Mutational analysis of a nanobody against ribosomal RNA large subunit methyltransferase H

The target was ribosomal RNA large subunit methyltransferase H from Jonquetella, represented by this sequence: MKLLVAAVGRPKEAFILQGVASYLERLRPFMAASLTLIPDGRLGKLDRLRRMEAEGAEILKLLGDRDQLIALDERGRTFTSEAFSKELFSQLDSSPGRLVLLIGGPWGISPQVKERASSLWSLSSLTFPHELALLVLAEQLYRAASIRAGTGYHHP

The starting binder was a nanobody (VHH) with this sequence: QVQLVESGGGLAKPGGSLRLSCVATGTGFIIRVMGWYRQAPGKDRELVAEIDRGGRIKYADSVKGRFTISRDDAKNAVYLQMSDLKSEDTAVYYCNIFTVYESRGRLTFDTYWGQGTRVTVSS

Computed backbone of the complex, before any changes:
Amino acid sequence: MKLLVAAVGRPKEAFILQGVASYLERLRPFMAASLTLIPDGRLGKLDRLRRMEAEGAEILKLLGDRDQLIALDERGRTFTSEAFSKELFSQLDSSPGRLVLLIGGPWGISPQVKERASSLWSLSSLTFPHELALLVLAEQLYRAASIRAGTGYHHP
Amino acid sequence: QVQLVESGGGLAKPGGSLRLSCVATGTGFIIRVMGWYRQAPGKDRELVAEIDRGGRIKYADSVKGRFTISRDDAKNAVYLQMSDLKSEDTAVYYCNIFTVYESRGRLTFDTYWGQGTRVTVSS
């Protein structure tokens, strides 16, 4: 079971990156998990669509042919904590390559990346800043693993 | 690519001692956390001890006071000194590291596992 979390852009706030790393460290006994932060090209803000496409191209370069991509999108499927745990591990068990969970850039996910994705998932009906969504995802992955293992971190 | 080379396992009697070693090969990465996990027959893999870059250490309750973890960043090595060994310490011990590296603007966090080294404690 191999998980890749891919996100566009680095967190501006140090506590975000430290928190993300902390949850990924705690995730180690439960699954092989990696995080890759893709540069967001923040200097070029002249064309939203071109930025989105460039980010999409970089994302597609990370993917192997056997990887399964799930993109995080506010319009995606929502879950309870228990349902998220079951679905996450079902996807991990069934993926012939890595399971890749993607947080796109501030302009959203390109059509090419959406077409490559097998599913769209949502973390919440609430709107989060991009970098906070990454921290929330890292915590939710740890929570999902804790539910599966029965460690007691999660309280129903 | 990072590879972990483990050594020091083997057979011990109750009350005995062993020292496990693990060296990470490769360049271009920073090791954030190094540690040891173990898996006994029929059981899940569990944390034994880990140590971060700042020297902060965490031990499983079952080994606290008996095992000592240390790291040598110059050698990319982690060690586990096991003392007062008990039959319940019998397991395969796995080295684990959590790394960060940067290449071509990408920042990557990744985890690597050793192949495992067997420790058997029996009379």
């Amino acid at each position: 079971m191999k998980l890749l979390v891919a996100a566009v852009g680095r967190p501006k706030e140090a506590f975000i990156l430290q928190g993300v790393a902390s949850y990924l460290e705690r995730l180690r006994p439960f699954m092989a998990a990696s995080l890759t932060l893709i540069p967001d090209g923040r200097l070029g803000k002249l064309d939203r669509l071109r930025r989105m496409e460039a980010e999409g191209a970089e994302i597609l370069k990370l993917l192997g042919d056997r990887d399964q991509l799930i993109a995080l999108d506010e319009r995606g499927r929502t879950f309870t904590s228990e349902a998220f745990s079951k679905e996450l591990f079902s996807q991990l068990d069934s993926s012939p390559g890595r399971l890749v969970l993607l947080i796109g850039g501030p302009w959203g996910i390109s059509p090419q990346v959406k077409e490559r994705a097998s599913s769209l998932w949502s973390l919440s009906s609430l709107t989060f800043p991009h970098e906070l969504a990454l921290l929330v995802l890292a915590e939710q992955l740890y929570r999902a693993a804790s539910i599966r293992a029965g460690t007691g971190y999660h309280h129903p | 690519q990072v590879q972990l080379v483990e050594s020091g396992g083997g057979l011990a009697k109750p009350g005995g001692s062993l020292r496990l070693s693990c060296v990470a090969t490769g360049t271009g990465f920073i090791i954030r956390v190094m540690g040891w996990y173990r898996q006994a027959p029929g059981k899940d893999r569990e944390l034994v001890a880990e140590i971060d870059r700042g020297g902060r250490i965490k031990y499983a309750d079952s080994v606290k006071g008996r095992f000592t973890i240390s790291r040598d960043d110059a050698k990319n090595a982690v060690y586990l000194q096991m003392s007062d060994l008990k039959s319940e310490d019998t397991a395969v011990y796995y080295c684990n590291i959590f790394t960060v590296y940067e290449s071509r603007g990408r920042l990557t966090f990744d985890t690597y596992w050793g192949q495992g080294t067997r420790v058997t404690v029996s009379s």

All structures were computed, as was every judgement of whether a mutation strengthened, weakened or maintained binding; nothing was measured. Numbering is sequential along each chain and follows no antibody scheme. Residues belong to the binder unless marked as the target's.

The site comprised a helical face (target Leu17 to Arg28) and a neighbouring strand (target Ala33 to Leu37), flanked by target Arg10 and Glu58. In the starting design, CDR3 paired with the strand through the backbones of Leu107 and Phe109, while Phe98 lay against the helix. Salt bridges joined Arg32, Glu50, Glu102 and Arg106 to target Glu25, Arg28, Arg10 and Glu58, respectively. Each step mutated the running best, and its mutations were carried forward only if it improved on that design.

1. Arg104 to Gly and Phe109 to Leu, both in CDR3, left predicted binding about the same, so the starting design was retained. Leu109 kept the backbone hydrogen bond to target Leu35 and exchanged contact with target Leu17 for target Leu24, while Leu107 moved from target Arg10 to target Leu17. Position 104 remained peripheral. A smaller hydrophobic residue apparently sufficed at 109.

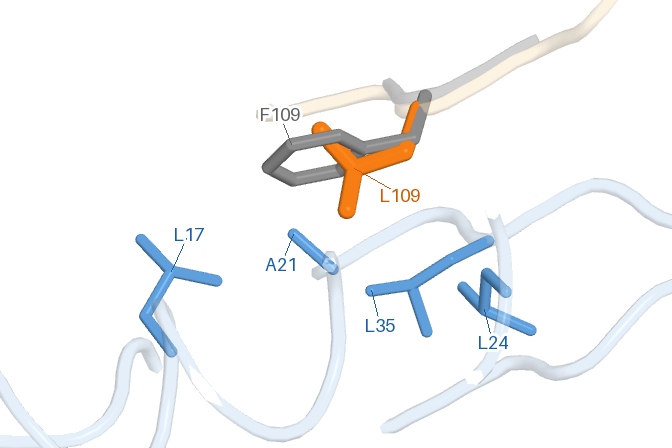
Phe109 to Leu beside target Leu17, Ala21, Leu24 and Leu35, with the old side chain gray, the new one orange and the target's residues blue. Throughout, dashed lines are the polar contacts of just the one model drawn; a bond that most other predictions lack is treated as absent in the text.

2. Val33 to Asp in CDR1, with Asn96 to Glu and Thr108 to Met in CDR3, was predicted to impair binding severely. No reliable complex emerged. Val33 had rested against target Glu25 and Arg28, while Asn96 and Thr108 had hydrogen-bonded to target Arg28 and Thr36. A carboxylate beside target Glu25 may have been repelled, although no mutation was tested alone.

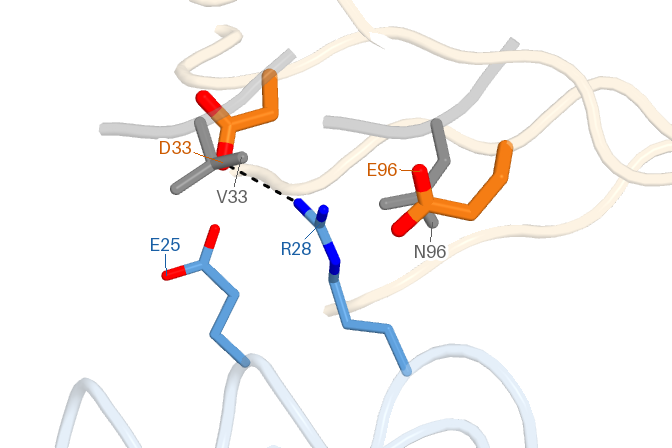
Val33 to Asp and Asn96 to Glu, with target Glu25 and Arg28.

3. Asp52 to Asn in CDR2, Leu107 to Ile and Phe109 to Leu came out ahead in the prediction and formed the new running best. Ile107 reached target Leu17 as well as target Arg10 and Leu37, Leu109 packed as in step 1, and both preserved the strand pairing. Arg32 gained a hydrogen bond to target Gln18, whereas Asp110 lost one to target Ser34. Position 52 made no stable contact in either form. Better hydrophobic fit or less negative charge near the helix could have contributed.

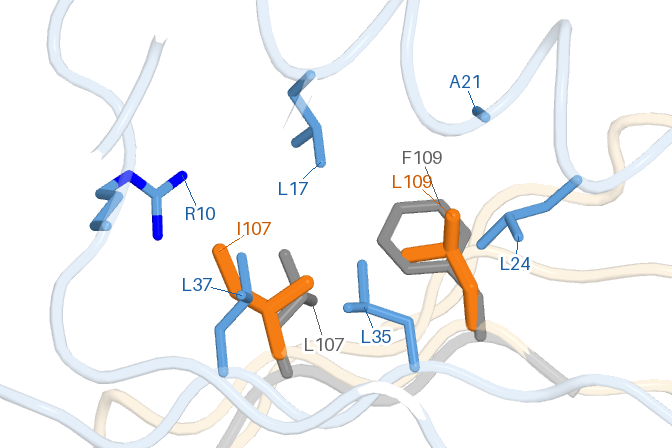
Phe109 to Leu and Leu107 to Ile among target Arg10, Leu17, Ala21, Leu24, Leu35 and Leu37.

4. With Phe98 to Lys and Glu102 to Asp, both in CDR3, the nanobody was far less likely to bind, by the model. It could not be placed with confidence. Lysine put a charge where the ring had covered target Leu24, Glu25 and Arg28, and the shorter aspartate may have reached target Arg10 poorly.

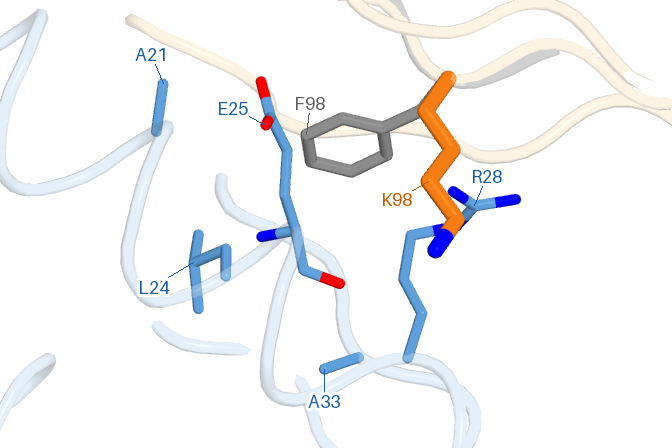
Phe98 to Lys, laid onto the earlier design's pose, near target Leu24, Glu25 and Arg28.

5. Glu50 to Lys in CDR2, with Glu102 to Met and Gly105 to Gln in CDR3, was expected to give a weaker binder. The salt bridges to target Arg28 and Arg10 disappeared, as did that between Arg106 and target Glu58. Gln105, like the glycine, only grazed the surface. Removing the acidic partners of the target's arginines was a plausible cause.

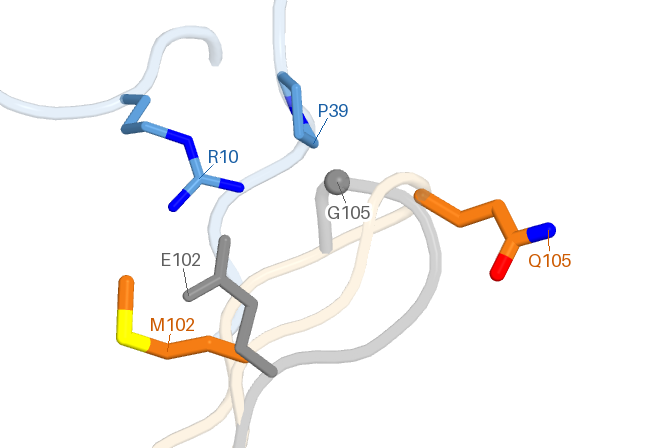
Gly105 to Gln and Glu102 to Met, with target Arg10 and Pro39.

6. Arg32 to Lys in CDR1, Asn96 to Ile and Leu109 to Pro fell far behind in the prediction. No dependable binding mode was found. Proline lacks the amide hydrogen used in strand pairing and may have disrupted the link to target Leu35. Isoleucine could not reproduce a side-chain hydrogen bond to target Arg28, although lysine conserved the charge facing target Glu25.

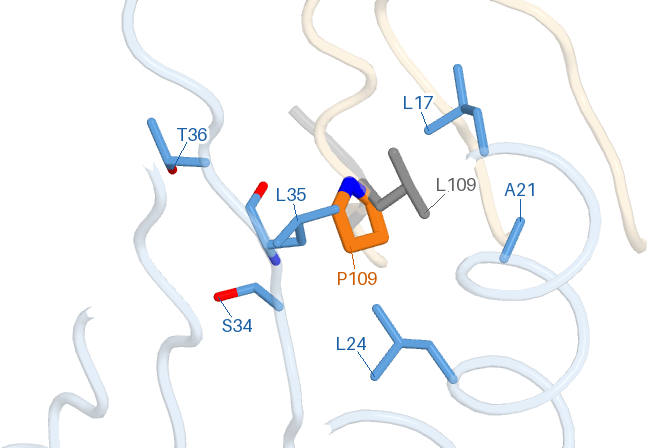
Leu109 to Pro, superimposed on the earlier design's pose, beside target Ala21, Leu24 and Leu35.

7. The variant carrying Phe98 to Leu and Ile107 to Leu was predicted to bind much more weakly. Leu98 still touched target Glu25 but lost target Leu24 and Arg28, Leu107 lost target Arg10, and Glu50 lay close to the like-charged target Glu25. Since earlier designs had accommodated Leu107, loss of the ring seemed the likelier cause, though it was not isolated.

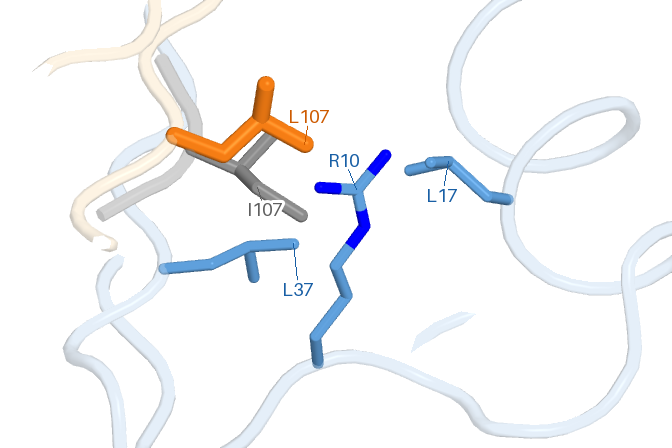
Ile107 to Leu, with target Arg10, Leu17 and Leu37.

8. Arg32 to Leu, Phe98 to Tyr and Val100 to Met were predicted to improve binding and entered the running best. Tyr98 kept the ring's packing and added a hydrogen bond to the backbone of target Ala33. In the same loop, Met100 reached target Leu17, whereas valine had made no lasting contact. Leu32 gave up the polar links to target Gln18 and Glu25, but Asn52 now hydrogen-bonded to the latter, and Asp110 regained its bond to target Ser34. Together, the gains presumably outweighed the lost salt bridge.

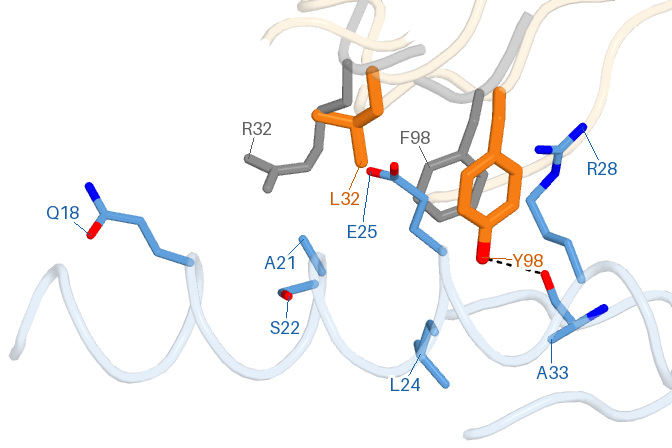
Phe98 to Tyr and Arg32 to Leu, with target Gln18, Ala21, Leu24, Glu25, Arg28 and Ala33.

9. Tyr98 to Val and Gly105 to Gln made binding much less likely, by the model. The complex was left uncertain. Valine was probably too short to cover the helix and had no hydroxyl for target Ala33. Gly105 had made little contact, but its replacement may also have constrained the loop.

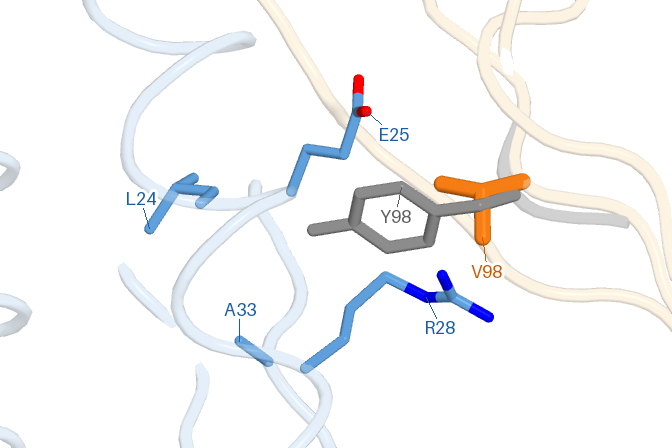
Tyr98 to Val, overlaid on the earlier design's pose, with target Leu24, Glu25, Arg28 and Ala33.

10. Arg104 to Lys, Ile107 to Lys and Asp110 to Ser, all in CDR3, were expected to yield a far weaker binder. No trustworthy placement resulted. Ile107 had lain against target Arg10 and Leu37, where a lysine would probably meet both a like charge and a hydrophobic surface. Ser110 may also have lost the bond to target Ser34, while the mutation at 104 was conservative and peripheral.

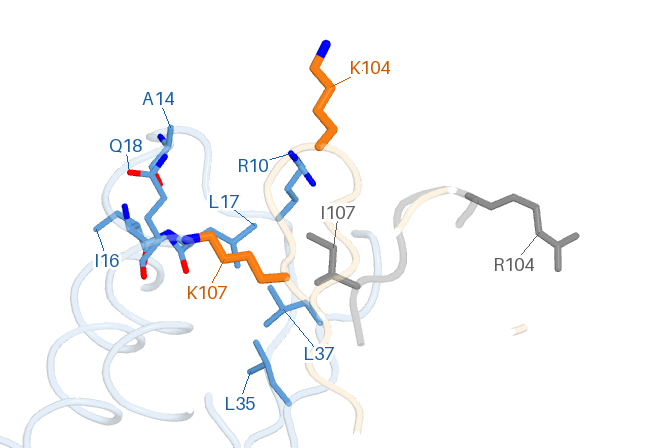
Ile107 to Lys and Arg104 to Lys, laid onto the earlier design's pose, near target Arg10, Leu17, Leu35 and Leu37.

11. Tyr98 to Glu, Arg106 to Gly and Asp110 to Lys sharply impaired predicted binding. With no credible complex, only the old contacts offered clues. An acid replaced the ring beside target Glu25, glycine removed the CDR3 side chain that had engaged target Thr36 and Glu58, and the partner of target Ser34 reversed its charge.

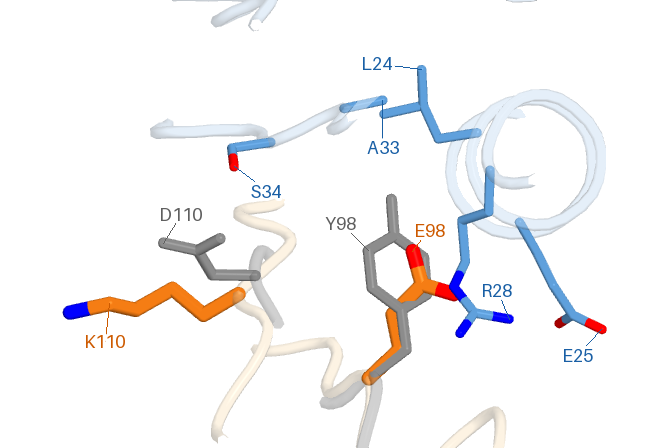
Tyr98 to Glu and Asp110 to Lys, superimposed on the earlier design's pose, with target Leu24, Glu25, Arg28, Ala33 and Ser34.

12. Leu32 to Ser, Tyr98 to Thr and Gly105 to Asn came out far behind in the prediction. The binder's position was unresolved. Leu32 and Gly105 had only brushed the target, so losing the tyrosine's packing and hydrogen bond was the simplest, though unproven, explanation.

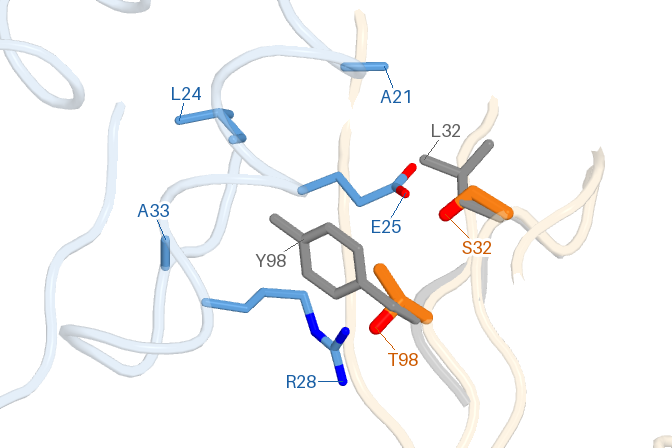
Tyr98 to Thr and Leu32 to Ser, overlaid on the earlier design's pose, with target Ala21, Leu24, Glu25, Arg28 and Ala33.

13. After Glu50 to Gln, Tyr98 to Ile and Arg106 to Trp, the design was predicted to bind far more weakly. Ile98 retained contact with the helix but lost the bond to target Ala33. Trp106 spread over target Thr36, Ile38, Pro39, Glu58 and Leu62, yet the salt bridges from positions 50 and 106 were gone, as were the contacts of Asn52 and Met100. Broader packing apparently did not compensate.

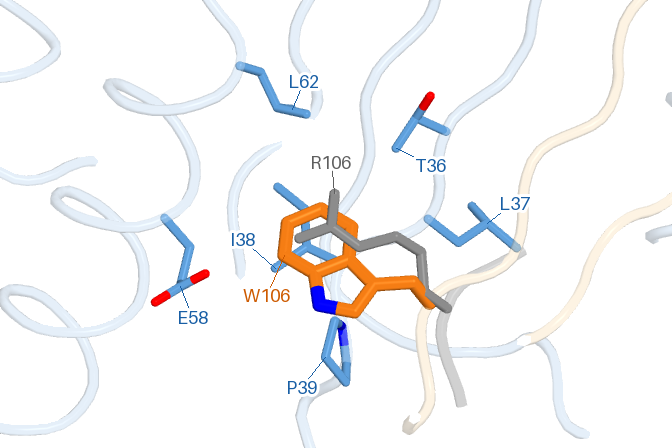
Arg106 to Trp, with target Thr36, Ile38, Pro39, Glu58 and Leu62.

14. Leu32 to Phe, Glu102 to Ser and Arg106 to Gln left the nanobody less likely to bind, by the model. Phe32 settled against target Ala21, and Gln106 against target Thr36 and Pro39, but the salt bridges to target Arg10 and Glu58 were lost. This again suggested that the flanking charge pairs mattered.

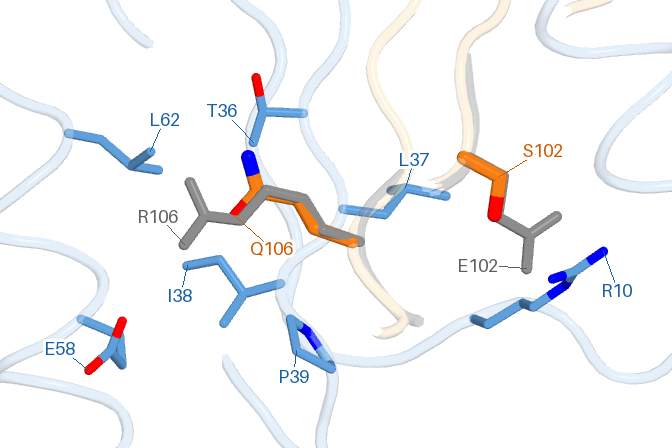
Arg106 to Gln and Glu102 to Ser, with target Arg10, Thr36, Pro39 and Glu58.

15. Thr99 to Leu and Thr111 to Asp, both in CDR3, gave a design predicted to bind more tightly, which became the running best. Neither threonine had held a steady contact in the preceding best, nor did Leu99, but Asp111 formed a salt bridge with target Arg28. This pairing was the evident candidate, although an indirect effect of Leu99 could not be excluded.

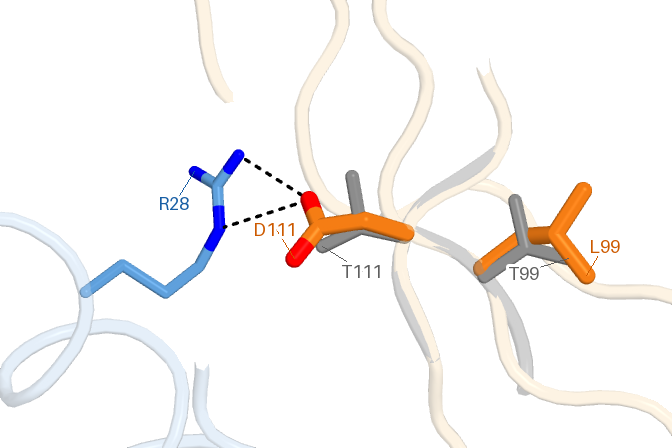
Thr111 to Asp and Thr99 to Leu, with target Arg28.

The best design overall combined the mutations of steps 3, 8 and 15. Its interface was confidently modelled, and it was expected to be a far stronger binder than the starting design.

Its sequence was: QVQLVESGGGLAKPGGSLRLSCVATGTGFIILVMGWYRQAPGKDRELVAEINRGGRIKYADSVKGRFTISRDDAKNAVYLQMSDLKSEDTAVYYCNIYLMYESRGRITLDDYWGQGTRVTVSS

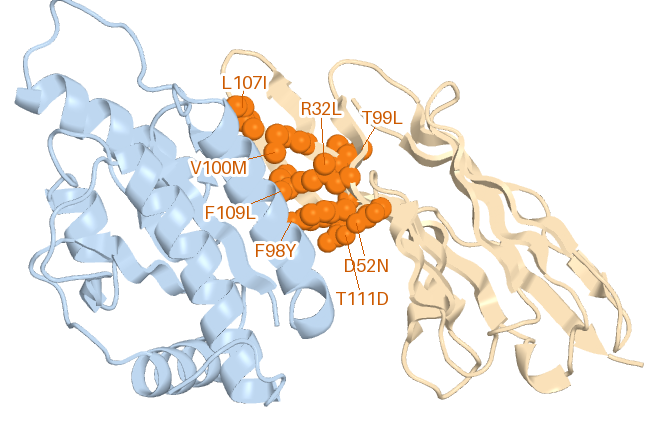
The whole final complex, with the target pale blue, the binder pale orange and the side chains that differ from the start as orange spheres.

Against this target, the predictions favored a CDR3 paired with the backbone of target Leu35 and Leu37, with hydrophobic side chains at 100, 107 and 109. They favored an aromatic residue at 98, where tyrosine both covered the helix and bonded to target Ala33. Around this core they preferred complementary polar groups: Glu50, Asn96 and Asp111 for target Arg28, Glu102 for target Arg10, Arg106 for target Glu58, and Asp110 for target Ser34. Target Glu25 was met by Asn52 and Arg56, with Val33 packed alongside. The predictions disfavored variants that removed the ring at 98, placed a charge at 33 or 107, put proline at 109, or gave up the salt bridges at 50, 102 and 106. Because every step combined mutations, these preferences remained inferences about the individual positions.